Designing a minibinder for the sulfur carrier protein ThiS

The target, bacterial ThiS: MPTTIVLNGESRAMTDGQTVAELLRELGLDPRQVAVERNREIVPRAQHGETVLADGDQLEVVTFVGGG

The starting binder, 93 residues long: SNIMLRIRRRREDGRIIITLILERENLILAVEFYESELEEKIREIAKEIPGVNPDLLIEAVEIAIEEIIENGKKELVMEIKGKKIKIIYEEED

Predicted structure:
């Protein structure tokens, strides 16, 4: 069974053993500049690199757009 | 929907005072408090934004303030639970 997470409401297949930080880099996001909720708990930025994603994880990633 | 969170900071009698103003359709809420109470007050304001995890909003607002200060920006827009929230941070003299 492939590992699948829900990211901002959309299913996404992912690499087994992938961390939050690695996922954010795949998305082109700087881990230091995003806020992450995993399964209704905040993943502090200092823990992005050690937080391993699991099948069925529910992620909300807050991104920013400069200058409006 | 358009949601704005305005954060004004001033120094008064050696203390830092924050004015936090939430503006959204049909609601304007303003609170004034000492800087040490910022997380508590953001958590309270988050209750007026349906569907938003208060702890996630706190983390996001802190990051937004860092970005505004470090990069000299006037504002940022964040997207959280499909809602766009404009963050405006102002330093008062």
């Amino acid at each position: 069974m492939p590992t699948t997470i829900v990211l901002n409401g959309e299913s996404r297949a992912m690499t087994d053993g992938q961390t939050v930080a690695e996922l954010l880099r795949e998305l082109g996001l700087d881990p230091r500049q995003v806020a992450v909720e995993r399964n209704r708990e905040i993943v502090p930025r200092a823990q992005h690199g050690e937080t391993v994603l699991a099948d069925g994880d529910q992620l909300e990633v807050v991104t920013f757009v400069g200058g409006g | 929907s358009n949601i704005m969170l305005r954060i004004r900071r001033r120094r008064e009698d050696g203390r830092i005072i924050i004015t936090l103003i939430l503006e959204r359709e049909n609601l304007i809420l303003a609170v004034e408090f000492y800087e040490s109470e910022l997380e508590e007050k953001i958590r309270e304001i988050a209750k007026e934004i349906p569907g938003v995890n208060p702890d996630l909003l706190i983390e996001a607002v802190e990051i937004a303030i860092e970005e505004i200060i470090e990069n000299g920006k006037k504002e940022l827009v964040m997207e959280i639970k499909g809602k766009k929230i404009k963050i405006i941070y102002e330093e008062e003299d």

The site spans the target's strand residues V34, A35, E37 and E60 through G68, with nearby Q33, R40, I42 and R45. The binder meets it with its second helix, its fourth strand and neighboring loops. All structures and outcomes here are computed, and real binding may differ. Mutated residues always belong to the binder, and the partners they touch belong to the target.

What do N53Y, E59D and E67Q do together? Loop residue N53 hydrogen-bonds to E37. On the helix, E59 lies against A35 and I42 and forms a salt bridge with R45, while E67 hydrogen-bonds to Q33. The trio is predicted to diminish binding, and the model finds no reliable complex. The shorter aspartate may struggle to reach R45, but any of the three could be responsible.

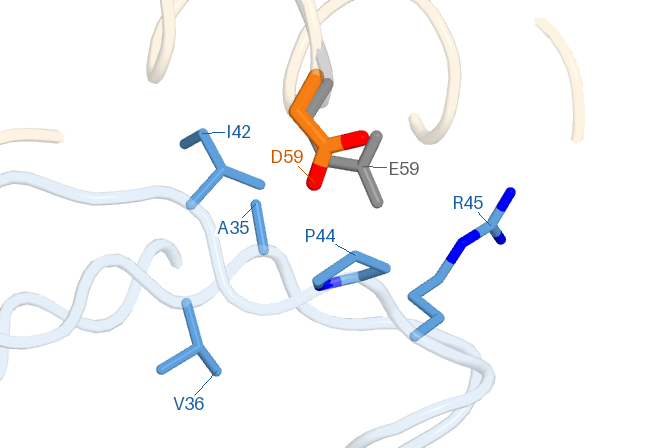
E59D near the target's A35, I42 and R45, with the old side chain gray, the new one orange and target residues blue. Throughout, dashed lines are the polar contacts of just the one model drawn; only those that persist from model to model count as bonds in the text.

How does the starting design respond to I80A, which shortens a strand residue resting on V62? Predicted binding diminishes sharply, and the binder's placement becomes uncertain. In this sequence, at least, the isoleucine's hydrophobic contact seems to be needed.

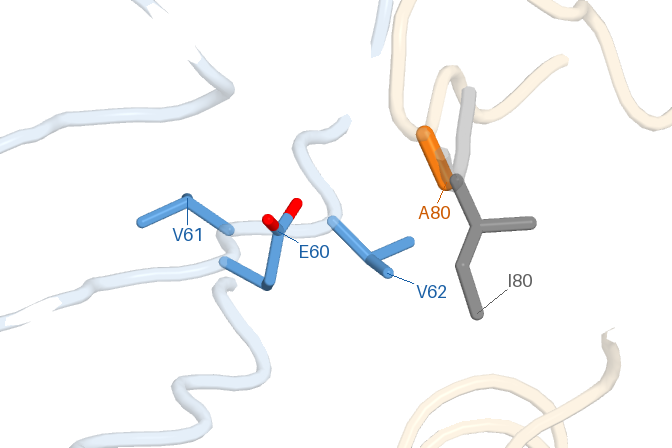
I80A beside the target's E60, V61 and V62.

What about L56Q, E75D and M78Q? Helix residue L56 nestles among A35, E37, I42, E60 and V62. On the strand, E75 grazes G67 and G68, and M78 covers V62 and F64. Binding is predicted to diminish greatly, with no dependable pose. Two polar amides probably suit this greasy surface poorly.

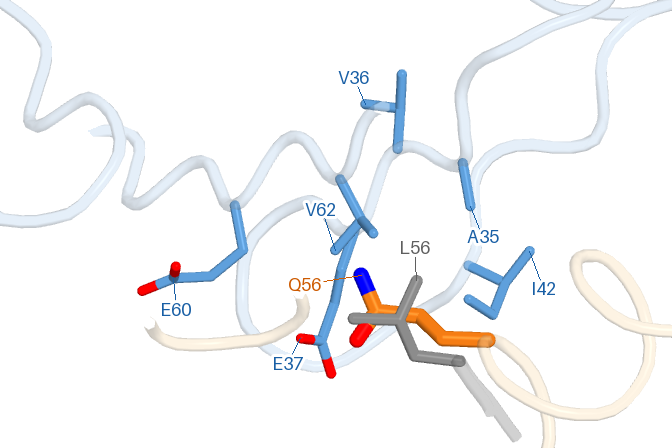
L56Q among the target's A35, E37, I42, E60 and V62.

Suppose the mutations are L56Y, I63L and E75L: what follows? Besides L56 and the lightly engaged E75, they alter helix residue I63, which touches Q33, V34, A35, R45 and F64. The model expects greatly diminished binding and cannot settle on a complex. All three new side chains can pack hydrophobically, so shape may be the problem.

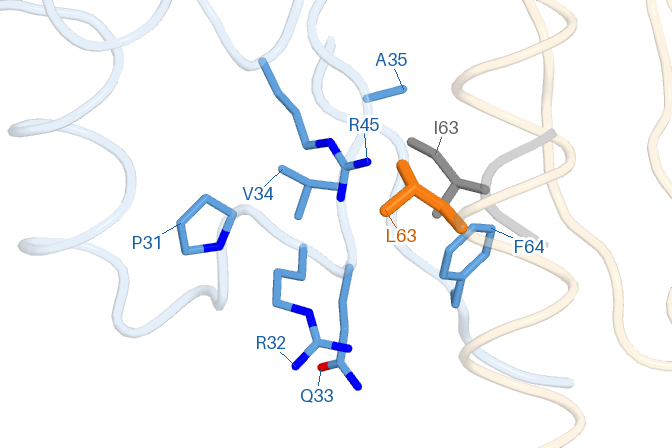
I63L near the target's Q33, V34, A35, R45 and F64.

How do N53D, D55E and A64Q fare? N53 bonds to E37, while on the helix D55 leans on I42 and A64 on F64. A large loss of binding is predicted, and docking is unresolved. Aspartate could repel E37, or glutamine could crowd F64.

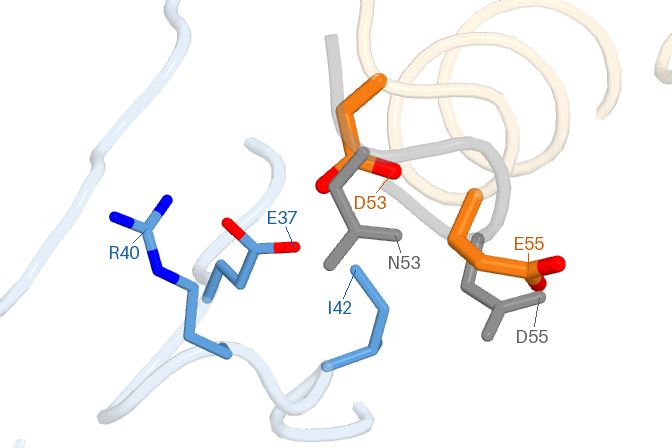
N53D and D55E beside the target's E37, R40 and I42.

What happens with D55F, L56W and L76I? D55 and L56 both touch I42, and strand residue L76 lies on F64. These mutations are predicted to diminish binding severely, leaving no trustworthy pose. Tryptophan may be too large for the leucine's space, though it is not tested separately.

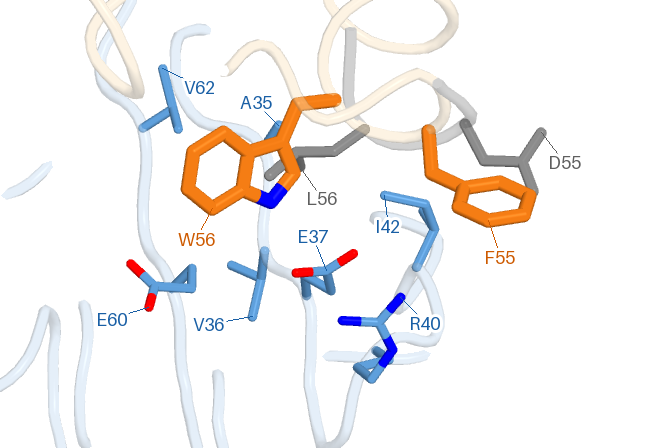
L56W and D55F near the target's A35, E37, I42, E60 and V62.

What does L56K do alone, given that the leucine touches acidic E37 and E60 as well as A35, I42 and V62? It diminishes predicted binding steeply, and no convincing complex forms. The cost of burying a charge probably outweighs any attraction to the glutamates.

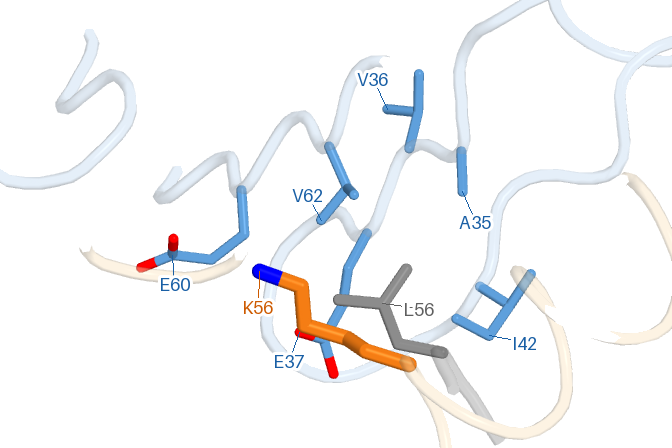
L56K among the target's A35, E37, I42, E60 and V62.

What comes of putting E75Y, L76H and M78H on the strand? E75 skims the terminal glycines, L76 contacts F64, and M78 contacts V62 and F64. Binding is expected to diminish greatly, with the pose in doubt. Rigid, polar histidines may be poor substitutes for flexible hydrophobic chains here.

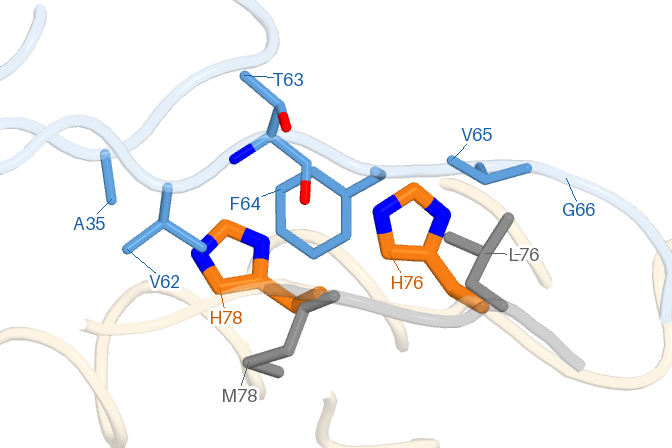
M78H and L76H near the target's V62 and F64, with the variant laid onto the earlier design's pose.

What is the effect of E67M, which replaces the helix glutamate hydrogen-bonded to Q33? It is predicted to boost binding greatly, and this becomes the best design so far. M67 gives up the hydrogen bond but lies against both Q33 and F64, and the binder's K73 now touches G67. Extending hydrophobic cover over F64 is probably worth more than an exposed polar bond.

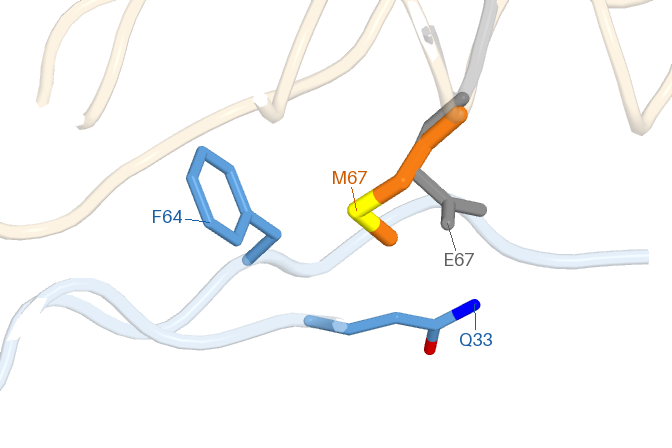
E67M beside the target's Q33 and F64.

With M67 in place, what do A60L, A64N and E79R do? The binder's A60 and A64 face V62 and F64 from the helix, and E79 pairs its backbone with T63. Predicted binding is much diminished, and the binder has no clear placement. Larger residues at the alanine positions may push the helix away.

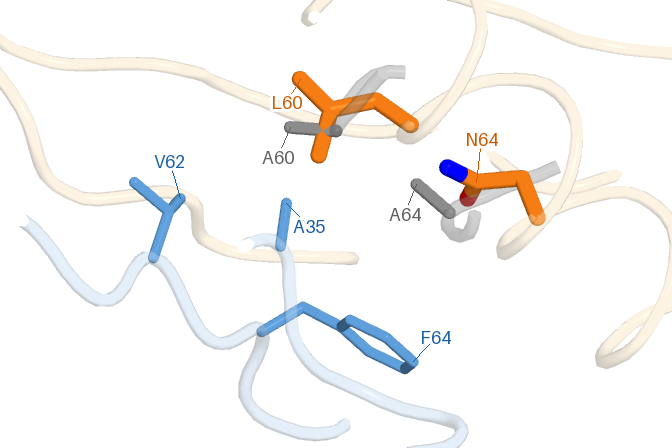
A60L and A64N facing the target's A35, V62 and F64.

How about D55E, A60L and K81E? D55 touches I42, A60 sits over V62, and loop residue K81 forms a salt bridge with E60. The prediction is for severely diminished binding, without a credible complex. Reversing the charge beside E60 is a plausible cause, as is crowding at V62.

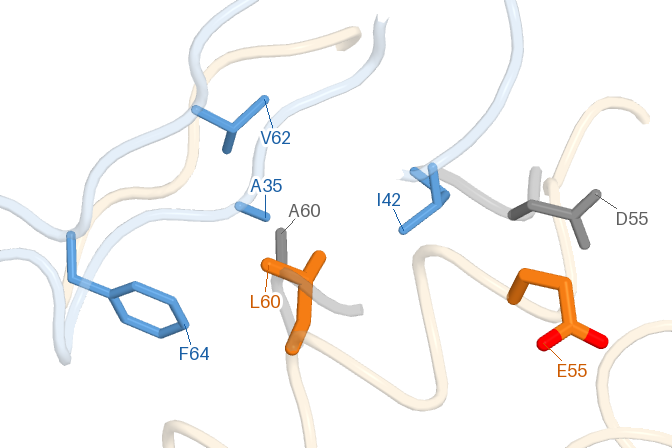
A60L and D55E near the target's A35, I42, V62 and F64.

What does L56Y do by itself, where leucine now contacts A35, E37, I42 and V62? The model predicts that it greatly diminishes binding and offers no firm pose. The space seems to suit a compact aliphatic side chain better than a ring.

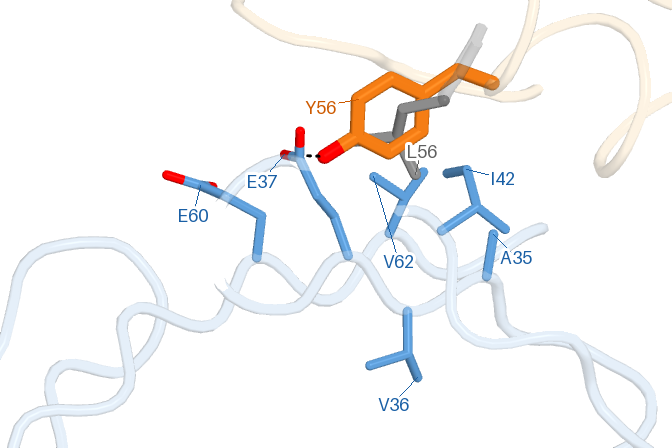
L56Y among the target's A35, E37, I42 and V62.

What if I63K, L76D and V77E introduce charges? I63 touches Q33, A35, R45 and F64, L76 touches F64 and G66, and strand residue V77 packs and pairs its backbone with V65. Binding is predicted to diminish drastically, and the arrangement is uncertain. Charges at 63 and 76 would flank F64, which probably prefers nonpolar neighbors.

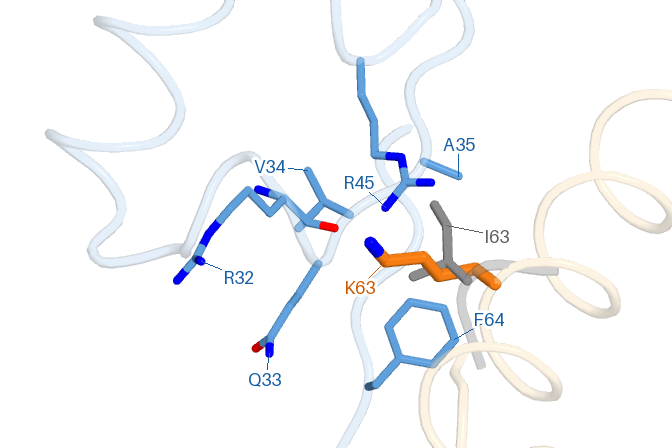
I63K near the target's Q33, A35, R45 and F64, with the variant laid onto the earlier design's pose.

Where do N53D, L56E and K73S lead? N53 bonds to E37, L56 sits against E37 and its hydrophobic neighbors, and loop residue K73 touches G67. They lead to greatly diminished predicted binding and no reliable docking. Two new acids near E37 would likely repel it.

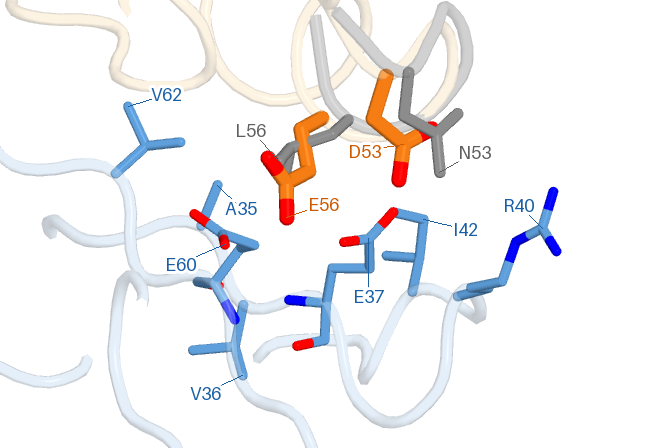
L56E and N53D near the target's E37, I42, E60 and V62, with the variant laid onto the earlier design's pose.

What is the result of E75R, V77E and K81R? E75 only brushes G66, V77 pairs with V65, and K81 bridges to E60. Together they are predicted to boost binding, and all three enter the best design so far. R75 forms a backbone hydrogen bond with G67, E77 keeps the V65 contacts, and R81 trades the salt bridge for a hydrogen bond to E60 involving backbone. The binder's E79 loses its pairing with T63. Pairing farther along the target's tail may explain the gain, though no mutation can be credited alone.

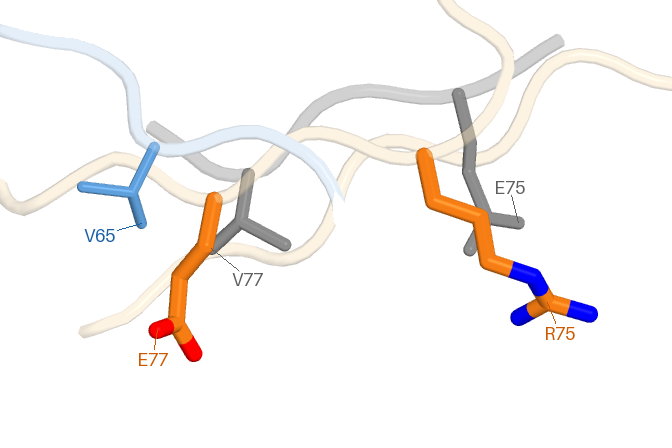
V77E and E75R, shown with the target's V65.

From there, what do D55E, L76A and K83R do? D55 rests on I42 and L76 on F64, while loop residue K83 has no lasting partner. The set is expected to diminish binding. E55 and A76 retain those contacts, but R83 approaches the similarly charged R40. Despite new contacts elsewhere, the binder's N53 loses its bond to E37 and its I63 leaves F64. Repulsion from R40 may contribute.

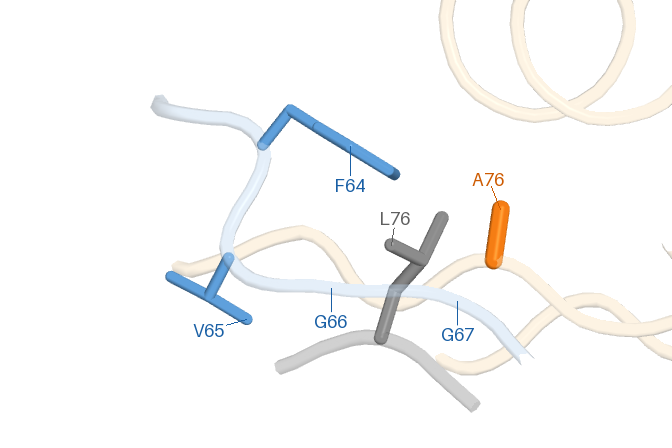
L76A beside the target's F64, V65 and G66.

How do L76A, E77V and I80A play out on the strand? L76 touches F64, E77 pairs with V65, and I80 rests on V62. This combination is predicted to boost binding, and it is kept. A76 still meets F64, the restored V77 pairs with both V65 and G66, and A80 touches E60 and V62. The binder's K74 and R75 form backbone bonds to G68, replacing the bond to G67, while its I63 and A64 lose contact with F64. Smaller side chains may let the strands lie closer. I80A alone diminished predicted binding in the starting design, so its effect apparently depends on the surrounding sequence.

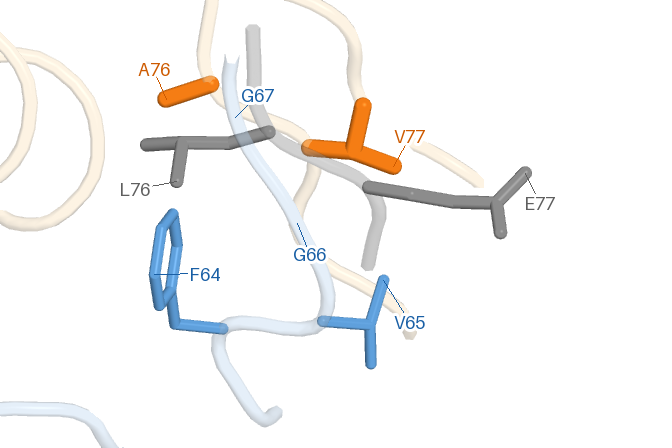
E77V and L76A beside the target's F64, V65, G66 and G67.

That design is the best overall, with a confidently modelled interface and far stronger predicted binding than the start. It carries E67M, E75R, L76A, I80A and K81R: SNIMLRIRRRREDGRIIITLILERENLILAVEFYESELEEKIREIAKEIPGVNPDLLIEAVEIAIEMIIENGKKRAVMEARGKKIKIIYEEED

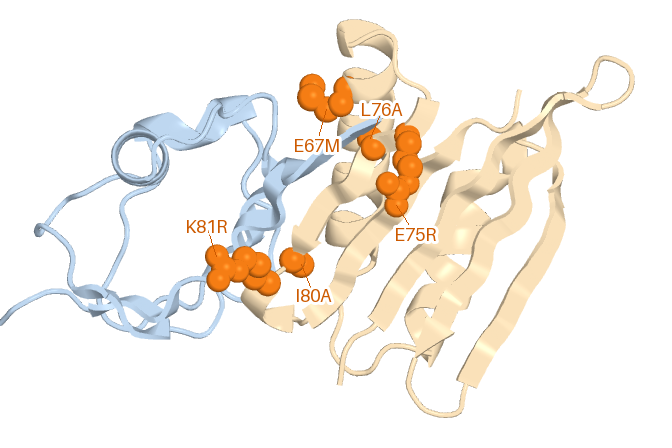
The final complex, with the target pale blue, the binder pale orange and side chains that differ from the start as orange spheres.

The predictions favor a binder that pairs a strand with the target's T63 through G68 and covers A35, I42, V62 and F64 with hydrophobic side chains. The clearest preferences are leucine at binder position 56 and methionine at 67. I63 and M78 also carry the interface, although their replacements are only tested in groups. Positions 74, 75, 77 and 79 supply backbone pairing, and alanines at 76 and 80 fit alongside V77, R75 and R81. At the rim, the binder's E66 and K83 complement the target's R45 and E37.

The predictions argue against charged or aromatic residues at 56. More tentatively, they discourage extra bulk at 60 and 64, polar residues at 63, 76 and 78, acids near the target's E37 and E60, and positive charge close to its R40.